Engineer: The target is dihydroneopterin aldolase from Streptococcus pyogenes serotype M3: MDKIVLEGCRFYGYHGAFKEEQTLGQIFLVDLELSVDLQAASLSDQLTDTVHYGIVFDSVRQLVEGGKFILIERLAGAICEQLFNEFPPIEAIKVAIKKENPPIAGHYKAVGIELERQR

The starting design is a 74-residue minibinder: QSLREQIEMLRETIEELREVIEELREAIERGESYEGSPAYIREGETNEEMLARYEDQLRFAREALREYEERLRQ

Structure prediction before any mutation:
């Protein structure tokens, strides 16, 4: 299946179970792979034949920057739900969400989850 | 949350980050441990590395605020 890819999206958000996460916030990293049949767009050169990744980016931004979820799993689920609703041609979504500064002692660059959803 | 609410929250966040960073700088200067939440301290990380992480977070927050303010004006 053809894919549209958004990689390395960074948003400031306040998701998490800890008070520090909810008040100070942190940077959230979001990667997306959207399964979409791109044959028509590849032949027509028309925006109406594809899913506009700029509009996808703004939709994701609204949830990450404007929402407050305890679990990033829930945030990832909400992203999938919203994108499936907003963009009918999307058949599947792979989403990764990572926290850069969670309140977890240890050595790591980031911690997060990756999940997949089918329409 | 509306864009105006996001701007207001981010301004408060920036002020809090500035205060945490200043406290960390003062603790470093006095040769003391940072006394904030131990959950943010990473094993093997120096105070200077911790400061750099929060300074990077502040830089990103300020950039986000400018983008939000620009969007509000449009």

How does it sit?

Analyst: All structures and effects here are computed predictions, not measurements. The binder's first helix lies against target Tyr12, Tyr14 and Leu24. Its second helix also covers Tyr12 and reaches target Ile27, Glu65 and Asn101. The connecting loop meets target Glu20 and the target loop around Glu100 to Tyr108.

Engineer: What does Gly44Ser + Tyr54His + Asp56Phe do?

Analyst: It ranks about the same, so the start remains the parent sequence. Ser44 hydrogen-bonds to target His107, and position 54 switches its bond from target Asn101 to Glu20. Phe56 removes a negative charge near target Glu100 and rests against Ile27, Pro102 and Pro103. Hydrogen bonds lost by binder Arg53 and Gln57 may offset these gains.

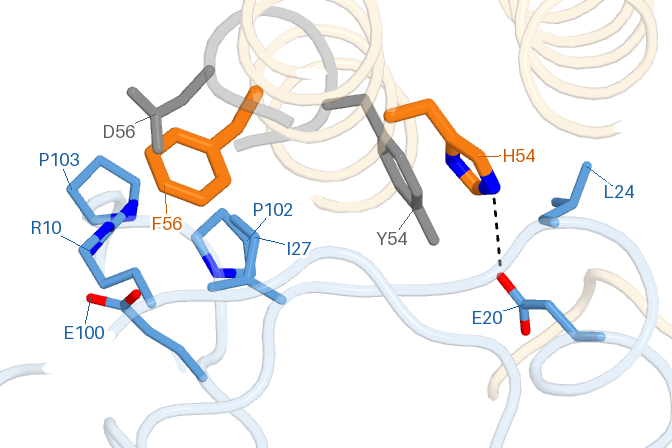
Asp56Phe and Tyr54His near target Glu20, Ile27 and Pro102, with old side chains gray, new ones orange and target residues blue. Dashes in these pictures mark polar contacts in a single prediction; the discussion ignores those that don't recur across predictions.

Engineer: And Tyr40His + Tyr54Gln + Ala61Leu?

Analyst: This candidate ranks far lower. The original residues touch target Glu20, Asn101 and Tyr12, respectively. Their replacements cannot be placed reliably, so contacts offer no explanation.

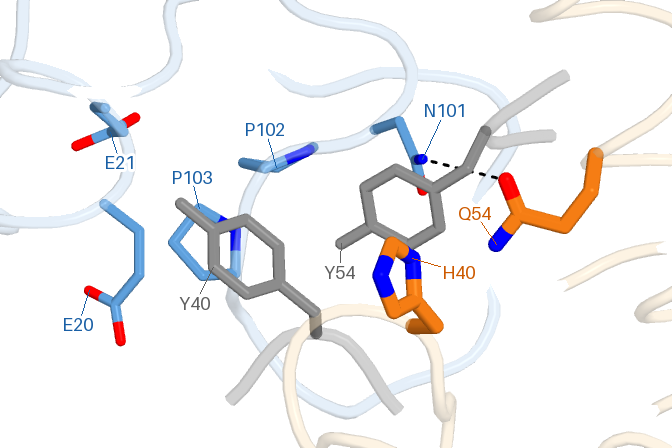
Tyr40His and Tyr54Gln, with target Glu20 and Asn101.

Engineer: What about Gln6Val + Arg42His?

Analyst: The calculation disfavors it. Val6 keeps little of glutamine's contact with target Gly66. In the binder loop, Arg42 bonds to the backbone of target Glu100 and Tyr108, whereas the shorter histidine bonds at Pro102. Either substitution could be responsible.

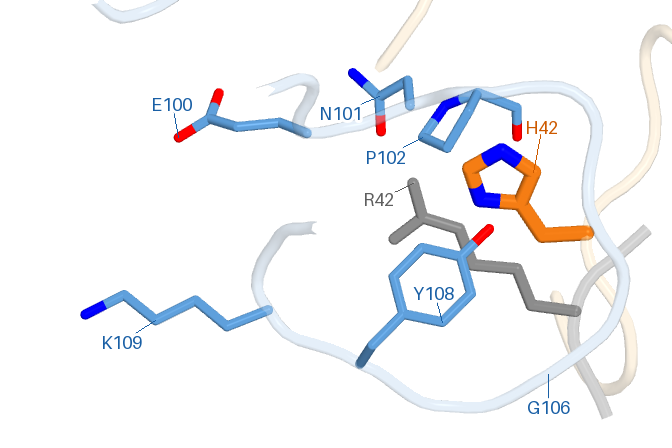
Arg42His beside target Glu100, Pro102 and Tyr108.

Engineer: How does Glu23Gly + Tyr68Asn fare?

Analyst: It ranks higher and becomes the parent sequence. Local contacts don't explain why: position 23 has no stable target contact, and Asn68 gives up tyrosine's hydrogen bond to target Glu65. The benefit may be indirect, as binder Arg42 gains a salt bridge to target Glu20 and binder Asp56 no longer sits near target Glu100.

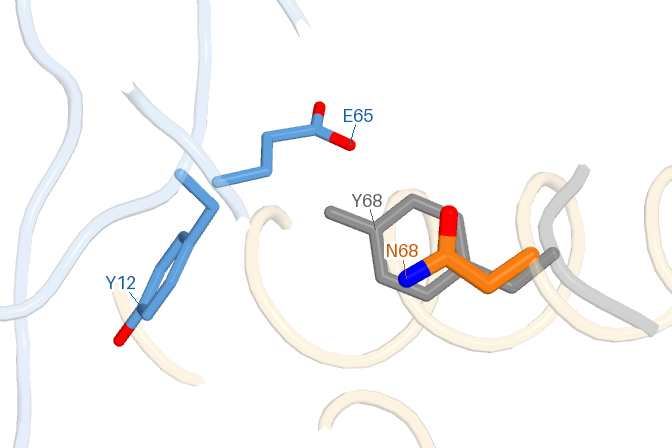
Tyr68Asn, with target Tyr12 and Glu65.

Engineer: What happens with Gln57Val + Phe60Ala?

Analyst: The pair is predicted to be harmless but no help, and is not kept. On the second helix, Val57 cannot make glutamine's hydrogen bonds to target Tyr12, Leu24 and Gly25, yet still touches Tyr12. Ala60 retains contact with target Tyr12 and Ile27, which may explain the tolerance.

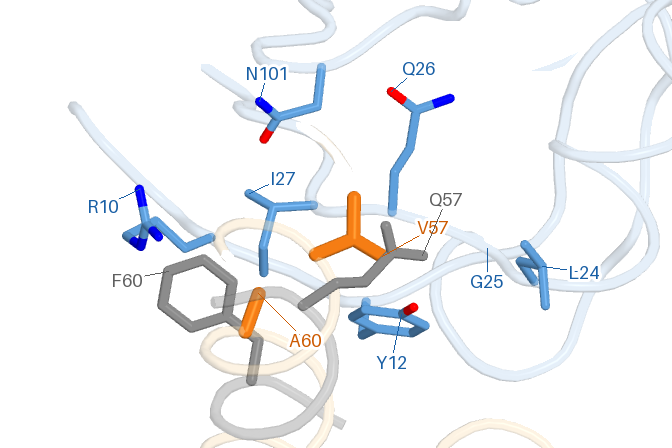
Gln57Val and Phe60Ala near target Tyr12, Gly25 and Ile27.

Engineer: And Gln1Leu + Glu16Met + Ala39Lys + Ala64Trp?

Analyst: That set is predicted to weaken binding greatly. Where Ala64 touches only target Tyr12, tryptophan also reaches Arg10, Phe11, Ile27 and Glu65. Leu1 adds target Lys68, while positions 16 and 39 keep similar contacts. However, binder Thr13 and Tyr40 leave target Leu24, and binder Arg42 loses its salt bridge. The added bulk may shift the binder.

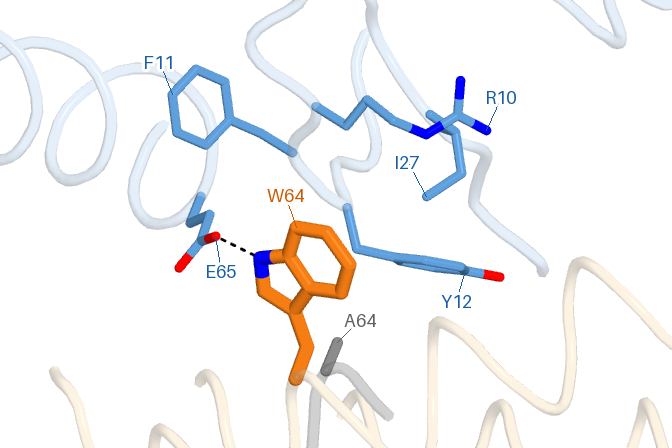
Ala64Trp among target Arg10, Tyr12, Ile27 and Glu65.

Engineer: What of Thr13Ser + Ser37Asn + Tyr54Phe?

Analyst: The calculation favors it, and all three carry forward. On the first helix, Ser13 keeps the hydrogen bond to target Tyr14 and adds bonds to the backbone of Thr23 and Leu24, perhaps because it fits closer without threonine's methyl group. Asn37 picks up a bond to target Glu20 as Phe54, lacking a hydroxyl, drops one. Their contributions cannot be separated.

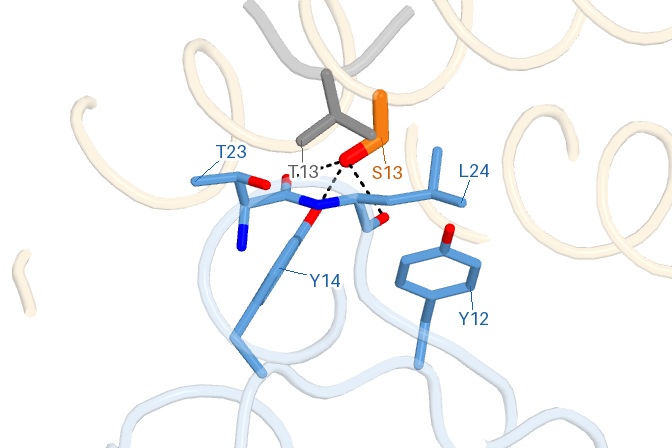
Thr13Ser beside target Tyr12, Tyr14, Thr23 and Leu24.

Engineer: Does Gln1Met + Ile41His change anything?

Analyst: The ranking is essentially unchanged, so the parent sequence stays. Met1 preserves the backbone bond to target Gly66, which needs no particular side chain. His41, like isoleucine, only grazes the target near Ala105.

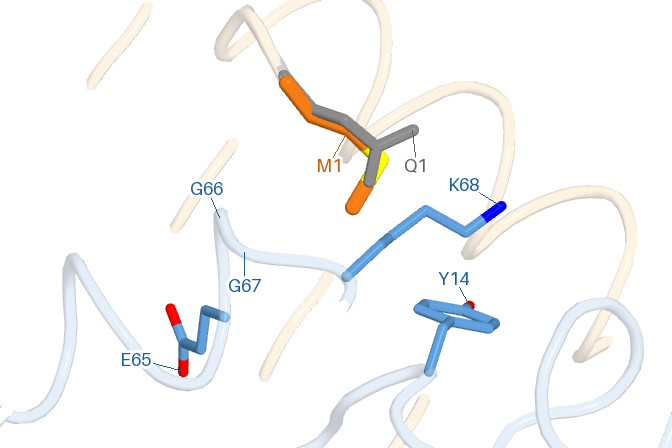
Gln1Met near target Tyr14, Gly66 and Lys68.

Engineer: And Ile41His + Glu70Ala?

Analyst: It probably ranks lower. Neither position has much target contact before or after, so the cause is unclear. Elsewhere, binder Asn37 loses its bond to target Glu20, and binder Asp56 loses a salt bridge to target Arg10.

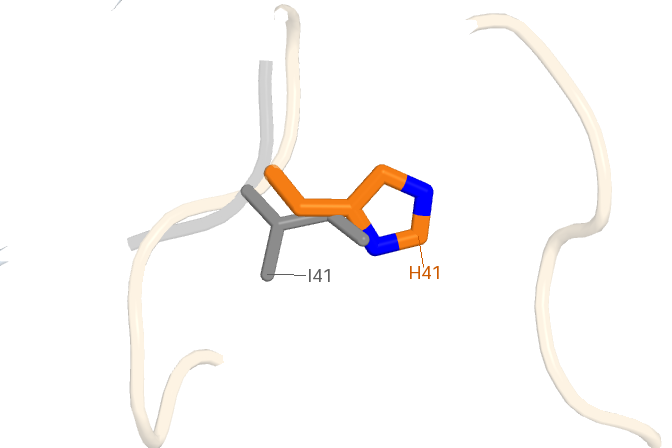
Ile41His, with no target residue close enough to draw.

Engineer: How about Gln6Asn + Met9Tyr + Arg53Gln + Asp56Arg?

Analyst: Together they are predicted to be harmful. The shorter Asn6 hardly reaches target Glu65 and Gly66, Tyr9 keeps methionine's partners, and Gln53 loses the hydrogen bond to target Asn101. Reversing the charge at position 56 gains a salt bridge to target Glu100 but puts a positive charge beside target Arg10, apparently exchanging one repulsion for another.

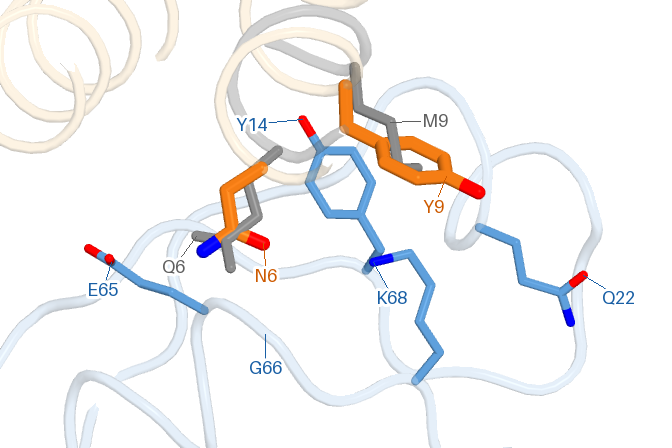
Met9Tyr and Gln6Asn near target Tyr14, Glu65 and Lys68.

Engineer: What does Ser13Thr + Glu43Pro + Phe54Leu give?

Analyst: A much lower ranking. Thr13 loses serine's bond to the backbone of target Thr23, and Leu54 loses phenylalanine's light contact with target Leu24 and Asn101. Pro43 keeps the backbone bond to target His107, though its ring may constrain the binder loop. The Asn37 bond to target Glu20 also goes. No single cause is isolated.

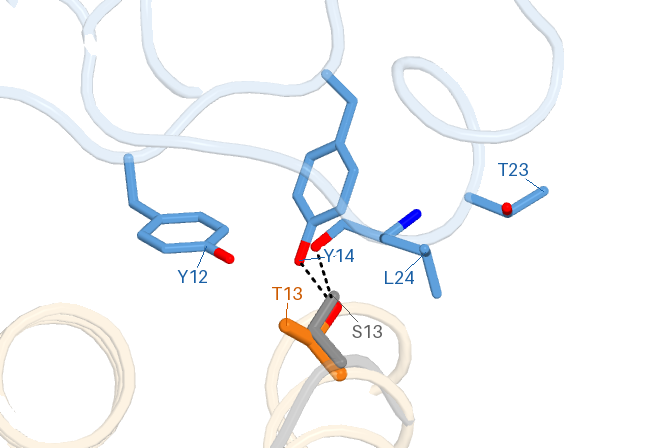
Ser13Thr beside target Tyr14, Thr23 and Leu24.

Engineer: And Gln1Met + Met9Ala + Val20Ile + Ala64Val?

Analyst: This candidate is predicted to strengthen binding and becomes the parent sequence. Ala9 keeps its backbone bond to target Tyr14 but releases Lys68, while Met1 now lies against both. Ile20 just brushes target Leu24, and Val64 skims target Tyr12 and Glu65. Since Gln1Met makes no difference alongside Ile41His, any benefit from it may depend on room left by the smaller Ala9.

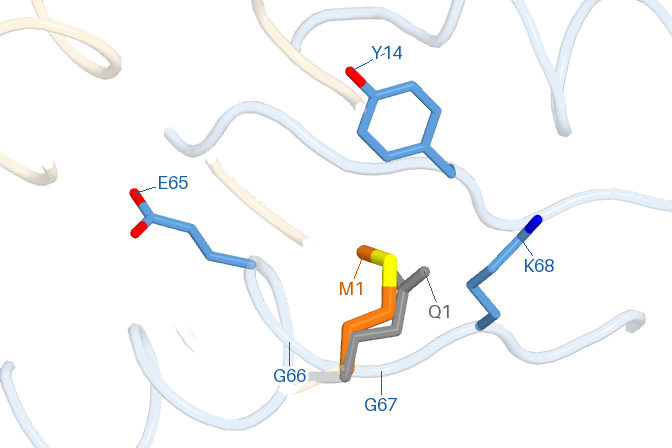
Gln1Met, with target Tyr14, Gly66 and Lys68.

Engineer: What about Met1Gln + Glu16Arg + Tyr40Pro?

Analyst: It ranks lower. Gln1 keeps the backbone bond but loses the packing against target Tyr14 and Lys68. Arg16 touches target Leu24 as glutamate does. Pro40 gains that leucine but gives up the tyrosine's contacts with target Asn101 and Pro102. Lost packing at either site could matter.

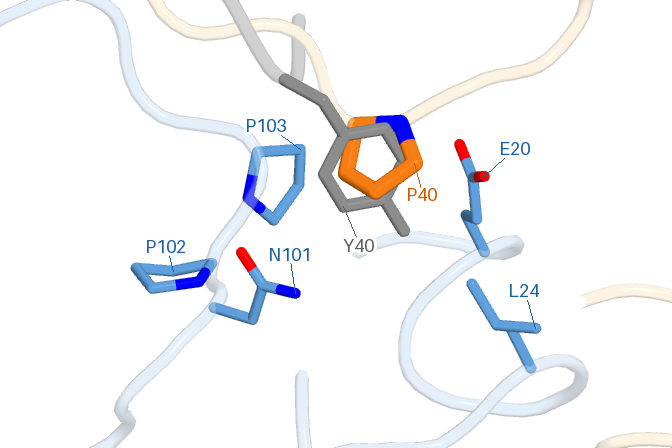
Tyr40Pro near target Glu20, Leu24 and Asn101 to Pro103.

Engineer: And Glu16Leu + Ala39Gly + Ile41Arg?

Analyst: The prediction is neutral, and the parent sequence is retained. Leu16 still meets target Leu24. Gly39 loses contact with target Pro103 but keeps its backbone bonds to Ile104 and Ala105, and Arg41 adds one to target Gly106. This stretch seems to work largely through its main chain.

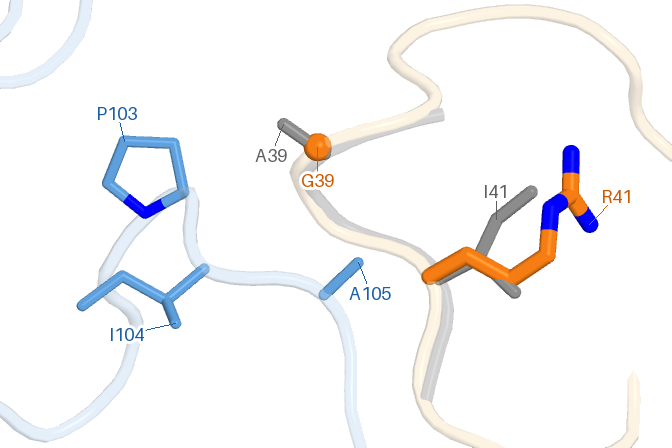
Ala39Gly and Ile41Arg beside target Pro103, Ile104 and Ala105.

Engineer: How does Gln6His + Gln57Tyr compare?

Analyst: It is disfavored by the calculation. His6 trades target Gly66 for Tyr14 and a bond to the Tyr12 backbone. Tyr57 loses glutamine's bonds to target Tyr12, Gly25 and Asn101, bonding to the Glu100 backbone instead. Because valine is tolerated here in an earlier candidate, bulk or lost packing on target Tyr12 may matter more than those bonds, and His6 may contribute.

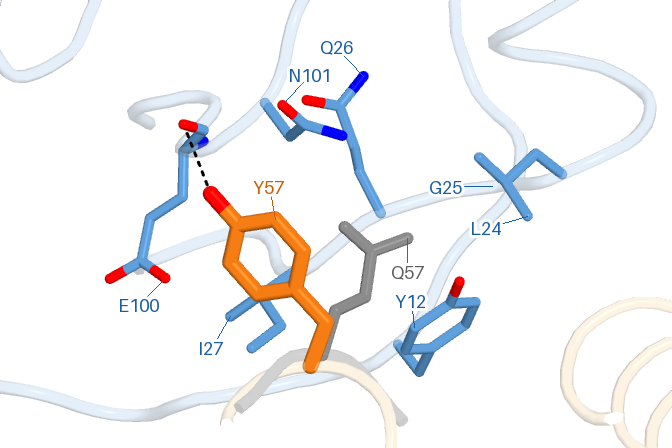
Gln57Tyr among target Tyr12, Gly25, Glu100 and Asn101.

Engineer: Which design is best overall?

Analyst: The one carrying Gln1Met + Met9Ala + Thr13Ser + Val20Ile + Glu23Gly + Ser37Asn + Tyr54Phe + Ala64Val + Tyr68Asn. It ranks far higher than the start, with a confidently predicted interface: MSLREQIEALRESIEELREIIEGLREAIERGESYEGNPAYIREGETNEEMLARFEDQLRFAREVLRENEERLRQ

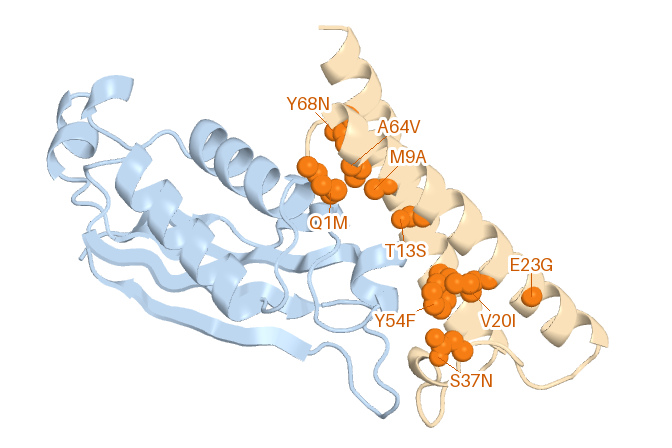
The final complex, with the target pale blue, the binder pale orange and side chains that differ from the start as orange spheres.

Engineer: So what does this target want from a binder?

Analyst: Substitutions come in groups, so individual preferences are inferences. The predictions favor small residues on the first helix, with Ala9 against target Tyr14 and Ser13 bonding to Tyr14 and the Thr23 and Leu24 backbone. Flexible, nonpolar Met1 covers target Tyr14 and Lys68. Binder Leu10, Gln57, Phe60 and Ala61 surround target Tyr12, although smaller side chains are tolerated at 57 and 60.

In the binder loop, they favor polar Asn37 for target Glu20, main-chain pairing from position 39 to target Ile104 and Ala105, aromatic Tyr40 across target Asn101 to Pro103, and long Arg42 reaching the target backbone.

They disfavor combinations that put bulky residues at binder positions 57, 61 or 64, introduce proline at 40 or 43, replace Gln6, or reverse the charge at 56. Extra contacts from a large side chain are no guarantee of a higher rank when others are lost across the interface.